The binder covers an arginine-rich surface near the N-terminus of a bacterial thioredoxin, formed by strands, loops and adjoining helical residues. All structures and effects described here are computed, and none comes from a binding measurement.

Target sequence: MIVRACPACGQRNRVPARHLASTGRCGGCRGSLPPLDTPLDVTTGEFDELIARSPVPVLVDFWAEWCGPCKQAAPELQTLARRLAGRGVVAKVNTEREPALARRFNIRSIPYFAVFRDGAKRAERTGLLPASELQRWIEQTG

Starting minibinder: GEEEEEAERLMDFLDRAYEEYERTGELPDFENDPSLTEEQKELLRRGFDSGLLKSGFFYASLNYIYDKATPEQKEILDEFRKLLYPQ

Structure prediction before any mutation:
């Protein structure tokens, strides 16, 4: 399950990862729960569900607080997530909070971006990229 | 408060039940779960009897499948919603 805040009322909703790109209803206010349009911070367990269950491509940003270029990437990821809403998901993994997940992918340089589709990593890149390049990349890869 | 804590325990149970069902095809024994209230257990029994828990629809039903549920299933989901989101 993934936790989403309702954009209208702030209610935290626990939802299946396969529905993040879908329109639903908030459990609290019953209003629209639109497709996710912001980057989602995920734990290892949430990452595993998201990669296994997402019906749309997922771009994952592996980052850390000490990484200056990672902080510069944050507004580009916000823009990307908005543009991909309904057809792609942007996730973020804090490598300091999730070190086992970072080791699983042998992360040696951050920001590290990976595109996942159908439960598999399809591509990877390192280094700061603008939203337009990330969008083209996920659209060509996923 | 206590009502919010009960809602969190119910949410945690539903998360575990979903993961267990995905892994084994079986729901956990909720009747003997000490984290659940008798009201919550009664509602889970009704969900099971109505086919919500067996169908797998329950884990997506509150947020994404509600409009396709039968009137009986909607009533049960409305009660679950009130327990999960007490306000």
């Amino acid at each position: 399950m993934i936790v989403r805040a309702c954009p209208a009322c702030g209610q935290r909703n626990r939802v299946p990862a396969r529905h993040l790109a879908s329109t639903g209803r908030c459990g609290g206010c019953r209003g629209s729960l639109p497709p996710l349009d912001t980057p989602l911070d995920v734990t290892t367990g949430e990452f595993d569900e998201l990669i296994a269950r997402s019906p749309v491509p997922v771009l994952v940003d592996f980052w850390a607080e000490w990484c200056g270029p990672c902080k510069q990437a944050a507004p580009e990821l916000q823009t990307l997530a908005r543009r991909l809403a309904g057809r792609g998901v942007v996730a973020k993994v804090n490598t300091e909070r999730e070190p086992a997940l970072a080791r699983r992918f042998n992360i040696r340089s951050i920001p590290y971006f990976a595109v996942f589709r159908d439960g598999a990593k399809r591509a990877e890149r390192t280094g700061l990229l603008p939203a337009s390049e990330l969008q083209r990349w996920i659209e060509q890869t996923g | 408060g206590e009502e919010e804590e009960e809602a969190e325990r119910l949410m945690d149970f539903l998360d575990r039940a979903y993961e267990e069902y995905e892994r084994t095809g079986e729901l956990p024994d909720f009747e003997n779960d000490p984290s659940l209230t008798e009201e919550q257990k009664e509602l889970l029994r009704r969900g099971f009897d109505s086919g919500l828990l067996k169908s797998g629809f329950f884990y997506a039903s509150l947020n994404y499948i509600y409009d396709k549920a039968t009137p009986e299933q909607k009533e049960i989901l409305d009660e679950f919603r009130k327990l999960l989101y007490p306000q």

Mutations are always in the binder. Each candidate is compared with its parent, the best design up to that point.

## Candidate 1

This candidate combines p.Met11Lys, p.Asn63Asp and p.Tyr64Met. Met11, in helix 1, rests on target Arg14. Loop residue Asn63 hydrogen-bonds to target Asn13 and the Arg25 backbone and touches Val15. Its neighbour Tyr64 lies across target Val15, His19, Ser22, Thr23 and Gly24, and hydrogen-bonds to the His19 backbone. Predicted affinity decreases sharply. No reliable pose emerges, and the individual effects cannot be separated.

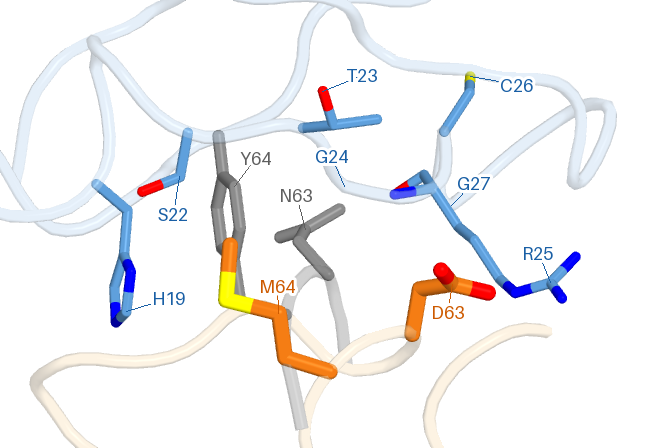
p.Tyr64Met and p.Asn63Asp overlaid on the parent's pose near target His19 and Arg25, with old side chains gray, new ones orange and target residues blue. The close-ups each come from a single predicted structure, whose polar contacts are dashed; the text follows the consensus of the predictions, so the two can differ.

## Candidate 2

Here p.Asn63Ser alone shortens the residue that meets target Asn13, Val15 and Arg25. The candidate scores far below the parent, and its placement is uncertain. Serine probably cannot reproduce the reach and hydrogen bonding of the amide.

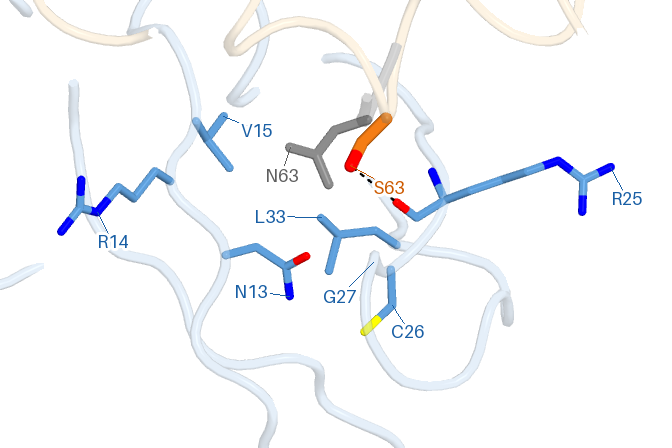
p.Asn63Ser beside target Asn13, Val15 and Arg25.

## Candidate 3

The mutations are p.Glu22Asp, p.Leu62Phe and p.Tyr64Leu. Glu22, in helix 1, forms a salt bridge with target Arg53, loop residue Leu62 has no stable contact, and Tyr64 covers the patch around target His19. The modelled interface deteriorates severely, leaving no dependable pose. Loss of the broad tyrosine ring is one possible cause.

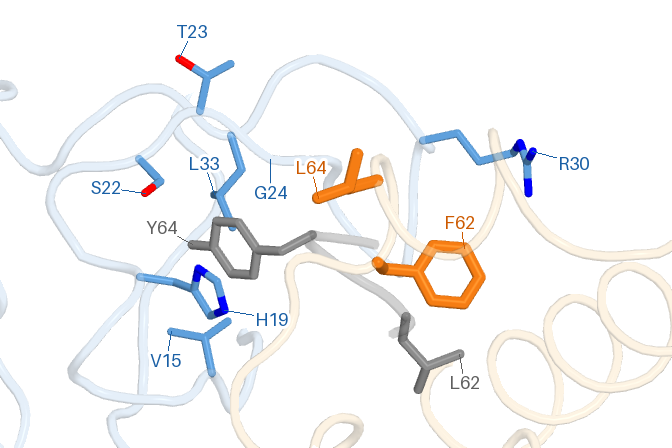
p.Tyr64Leu and p.Leu62Phe overlaid on the parent's pose, with target Val15, His19 and Leu33.

## Candidate 4

The mutation p.Tyr59His alters a loop residue that only grazes target Met1 and Pro16. The candidate is inferior by the score and cannot be placed with confidence. Such light contacts do not explain the decline.

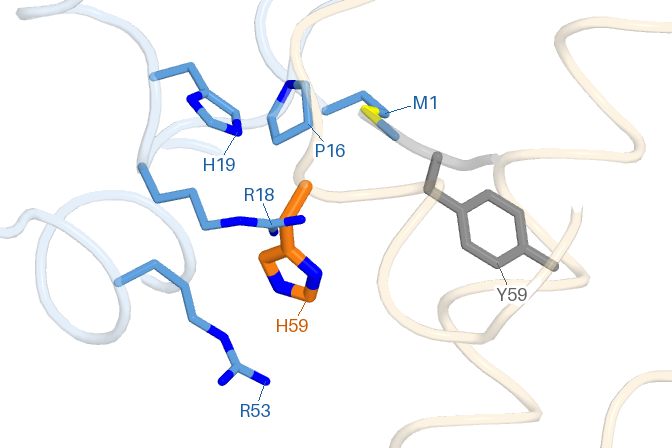
p.Tyr59His overlaid on the parent's pose near target Met1 and Pro16.

## Candidate 5

With p.Asp67Tyr, an aromatic ring replaces the loop carboxylate that pairs with target Arg25. The modelled interaction gets much weaker, and no clear binding mode remains. Tyrosine lacks the negative charge that presumably holds this arginine.

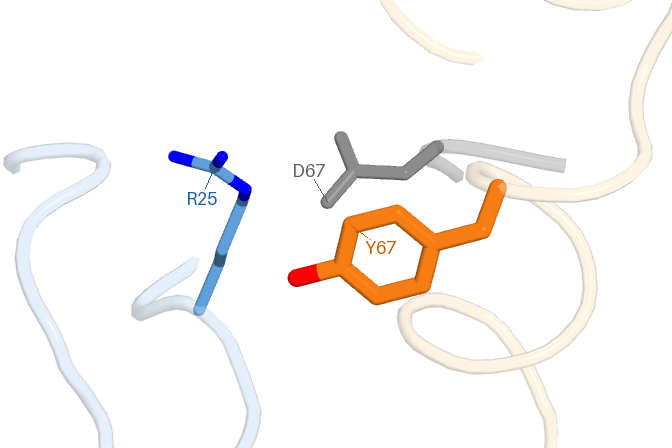
p.Asp67Tyr overlaid on the parent's pose beside target Arg25.

## Candidate 6

The mutation p.Leu53Tyr changes a loop residue with no steady target contact. The modelled interface improves, and this candidate becomes the parent. Tyr53 also stays clear of the target, but binder Ala60 now packs against target Pro16, and binder Arg81 hydrogen-bonds to the backbone of target Gly28. The benefit appears indirect, perhaps through the shape of the loop.

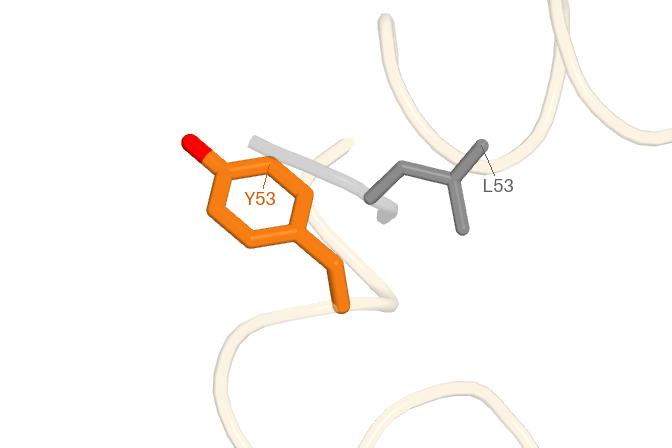
p.Leu53Tyr, with no target residue near enough to draw.

## Candidate 7

This candidate carries p.Glu8Arg, p.Tyr64Ala and p.Asp67Leu. Glu8, in helix 1, pairs with target Arg14, Tyr64 covers target Val15, His19 and Ser22 to Gly24, and Asp67 pairs with target Arg25. It scores far below the parent and has no credible pose. Removing acids and a ring while adding positive charge opposite arginine offers several plausible causes.

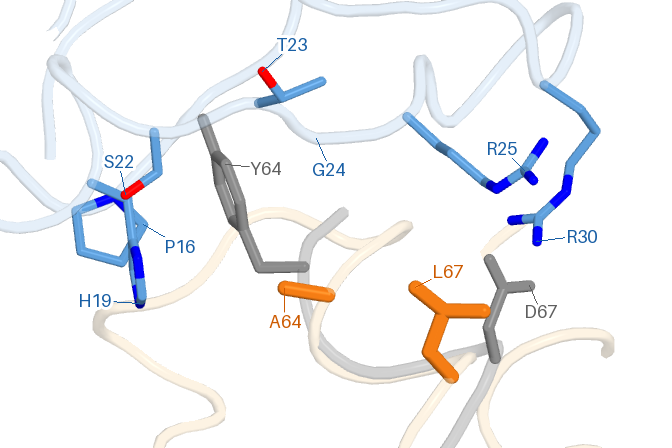
p.Tyr64Ala and p.Asp67Leu overlaid on the parent's pose near target His19, Gly24 and Arg25.

## Candidate 8

The mutation p.Asp67Ala trims the partner of target Arg25 to a methyl group. Predicted affinity decreases steeply, and the pose is unresolved. Since small alanine and bulky tyrosine both fare badly, the missing carboxylate is a likelier cause than size.

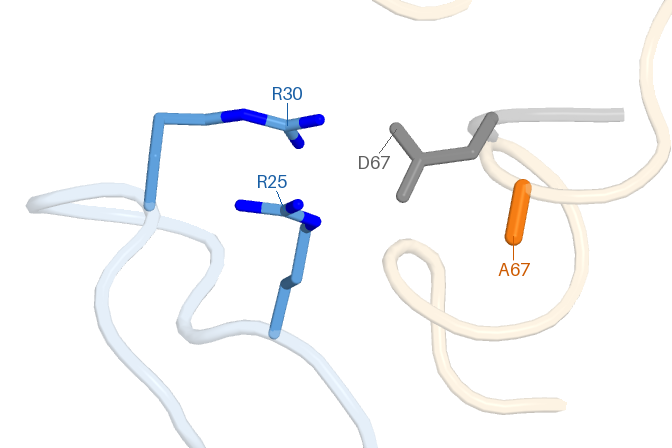
p.Asp67Ala overlaid on the parent's pose with target Arg25 and Arg30.

## Candidate 9

The mutations are p.Asp49Glu, p.Tyr59Pro and p.Ser61Asp. Neither Asp49, in helix 2, nor loop residue Ser61 has a lasting target contact, while Tyr59 packs on target Met1 and Arg14 in this parent. The modelled interaction gets stronger, and all three mutations are carried forward.

Asp61 forms a salt bridge with target Arg18, and both hydrogen-bonds to and packs against target His19. Binder Glu49 and Pro59 make no steady contact. Elsewhere, binder Met11 gains target Met1, binder Glu19 pairs with target Arg53, and binder Tyr85 reaches target Asn13. Binder Glu8 and Asp15 lose their bridges to target Arg14, and binder Tyr18 leaves target Met1. The new acid plausibly suits this basic patch, although its contribution is not isolated here.

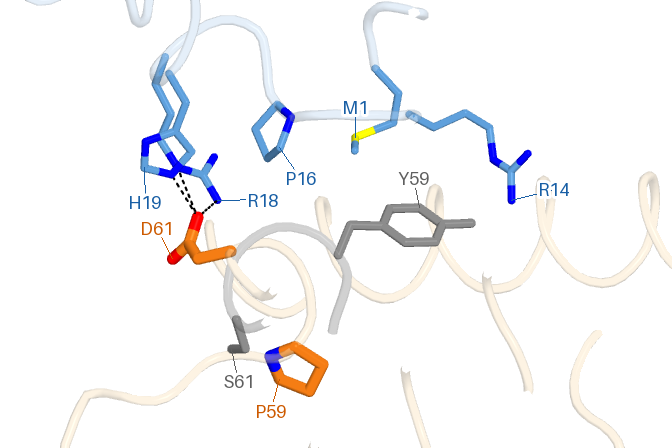
p.Ser61Asp and p.Tyr59Pro with target Met1, Arg14, Arg18 and His19.

## Candidate 10

This candidate joins p.Met11Gln, p.Tyr64Met and p.Arg81Ser. Met11 touches target Met1 and Arg14, and Tyr64 covers the patch around target His19. Arg81, in helix 3, hydrogen-bonds to the backbone of target Gly27 and packs on Gly27 and Arg30, despite sharing the latter's charge. The design is far inferior by the score, with no trustworthy pose. Lost packing at any of these positions could be responsible.

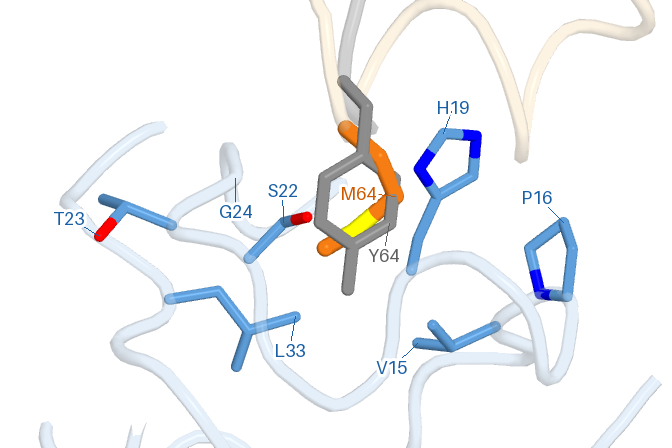
p.Tyr64Met near target Val15, His19, Ser22 and Gly24.

## Candidate 11

The mutation p.Glu22Met replaces a helix 1 acid that no longer contacts the target consistently. Predicted affinity increases, making this the new parent. Met22 has no stable contact either, but binder Glu8 gains a salt bridge with target Arg12. A small shift of the helix may be involved, though the contacts do not establish one.

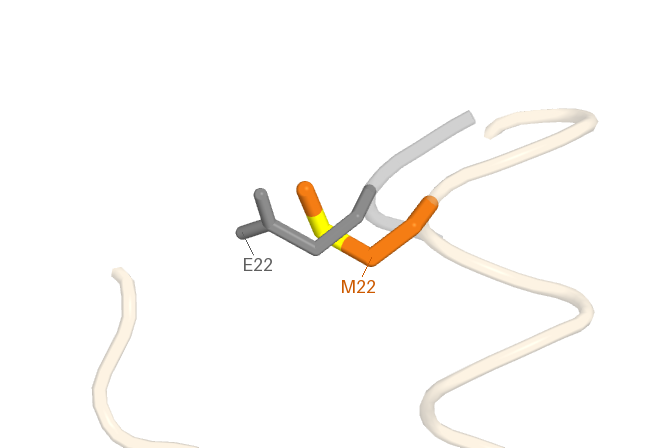
p.Glu22Met, with no target residue within drawing range.

## Candidate 12

The mutations are p.Tyr66Ala, p.Asp67Ser and p.Arg81Tyr. Loop residue Tyr66 rests on target Arg30, Asp67 packs and pairs with target Arg25, and Arg81 contacts target Gly27 and Arg30. The modelled interface deteriorates greatly, and no pose is well supported. Losing the acid at position 67 may suffice, so little can be concluded about the other mutations.

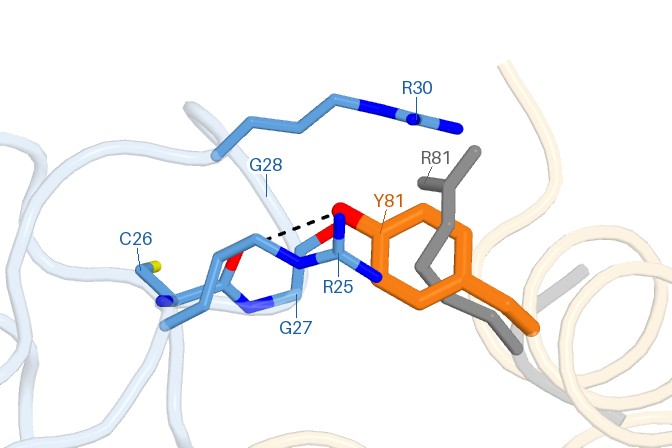
p.Arg81Tyr beside target Gly27, Gly28 and Arg30.

## Candidate 13

With p.Asn63Thr, a branched hydroxyl side chain replaces the residue that engages target Asn13, Val15 and the Arg25 backbone. The candidate scores below the parent. Thr63 keeps the hydrogen bonds to target Arg25 and packs on Gly24, but loses Asn13 and Val15. Helix 1 contacts also rearrange, with binder Asp15 regaining target Arg14 and binder Tyr18 moving from target Arg18 to Met1. As with serine, the side chain is probably too short to replace the amide.

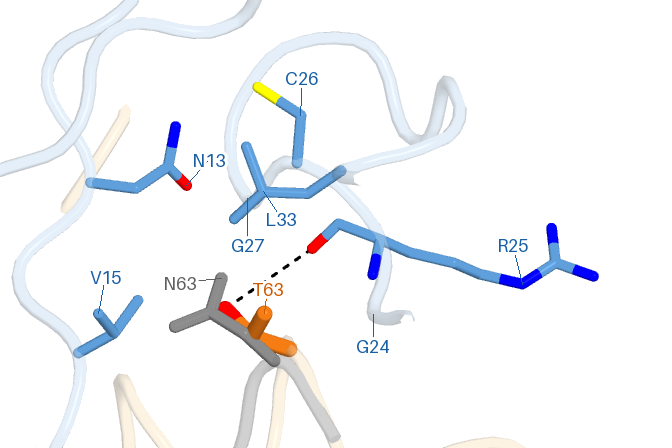
p.Asn63Thr among target Asn13, Val15, Gly24 and Arg25.

## Candidate 14

The mutation p.Ala60Glu enlarges a loop residue that lightly brushes target Met1, Pro16 and Arg18. The modelled interaction gets weaker. Glu60 packs on target Pro16 and forms a salt bridge with Arg18, while binder Glu8 loses its bridge to target Arg12. Binder Asp61 already pairs with target Arg18, so an adjacent acid may add more repulsion than attraction.

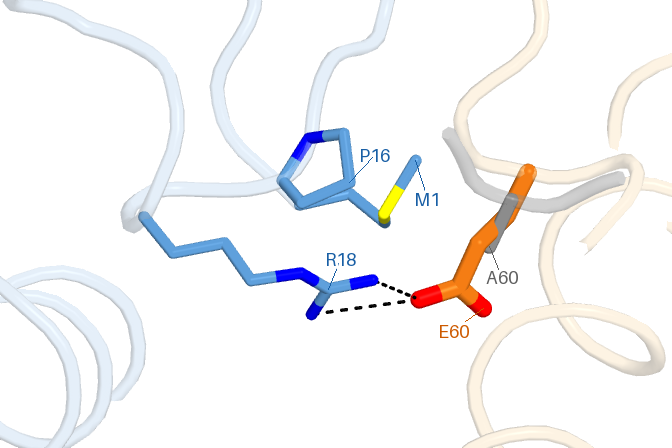
p.Ala60Glu near target Met1, Pro16 and Arg18.

## Candidate 15

The mutation p.Asp61Asn neutralizes the residue that engages target Arg18 and His19, while preserving its size. Predicted affinity decreases drastically, and the binder has no settled position. This suggests that the charge matters in the current parent, although earlier parents adopt a pose with neutral serine here.

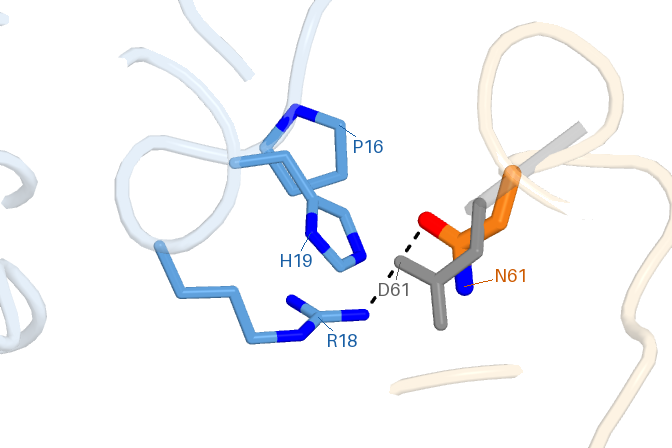
p.Asp61Asn beside target Pro16, Arg18 and His19.

## Candidate 16

With p.Tyr85Gln, an amide replaces the ring in the C-terminal loop that lies on target Gln11, Asn13 and Gly27. The candidate scores far below the parent and lacks a convincing pose. Flexible glutamine probably cannot match the flat packing surface of tyrosine.

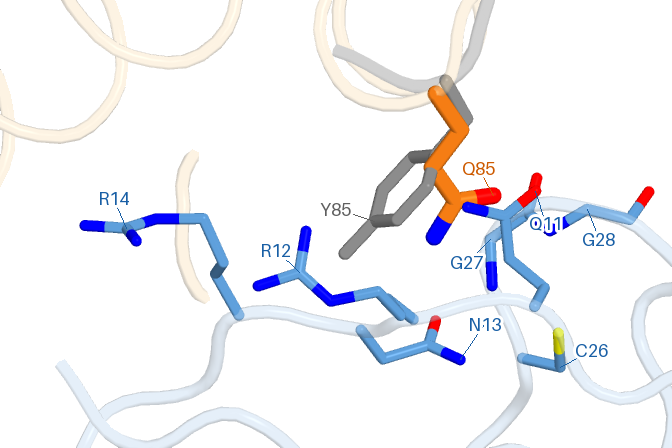
p.Tyr85Gln overlaid on the parent's pose near target Gln11, Asn13 and Gly27.

## Final design and target preferences

The best design is candidate 11, carrying p.Glu22Met, p.Asp49Glu, p.Leu53Tyr, p.Tyr59Pro and p.Ser61Asp. It scores far above the starting design, and its interface is predicted with confidence.

Final sequence: GEEEEEAERLMDFLDRAYEEYMRTGELPDFENDPSLTEEQKELLRRGFESGLYKSGFFPADLNYIYDKATPEQKEILDEFRKLLYPQ

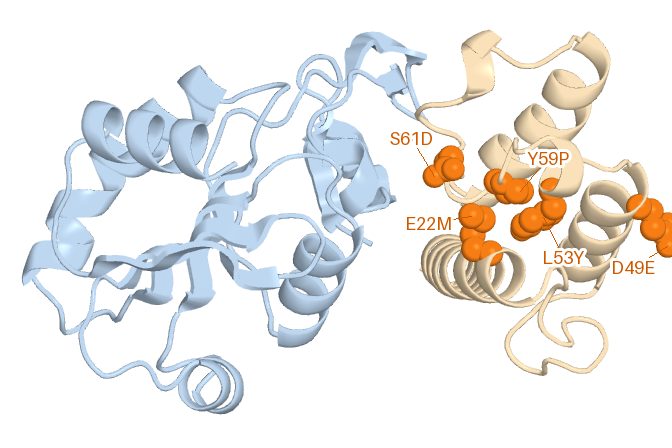
The final complex, with the target pale blue, the binder pale orange and side chains that differ from the start as orange spheres.

The predictions favor a central binder loop with carboxylates at positions 61 and 67, facing target Arg18 and Arg25 respectively. Between them, position 63 prefers asparagine, which links target Asn13, Val15 and the Arg25 backbone. Binder Tyr85 supplies a ring against target Gln11, Asn13 and Gly27. Single substitutions support each of these preferences.

Binder Tyr64 over the target His19 patch also appears worth keeping, as do binder Met11, Tyr66 and Arg81, but these are tested only in combinations. In helix 1, acids at positions 8, 12 and 19 meet target Arg12, Arg14 and Arg53 respectively. Outside the contact surface, the models favor Met22 and Tyr53, apparently through indirect effects.

The predictions argue against neutralizing the paired loop acids, shortening binder Asn63, removing the Tyr85 ring or placing histidine at position 59. They also disfavor glutamate at position 60 beside Asp61: even on this arginine-rich surface, an added salt bridge does not guarantee a better modelled interface.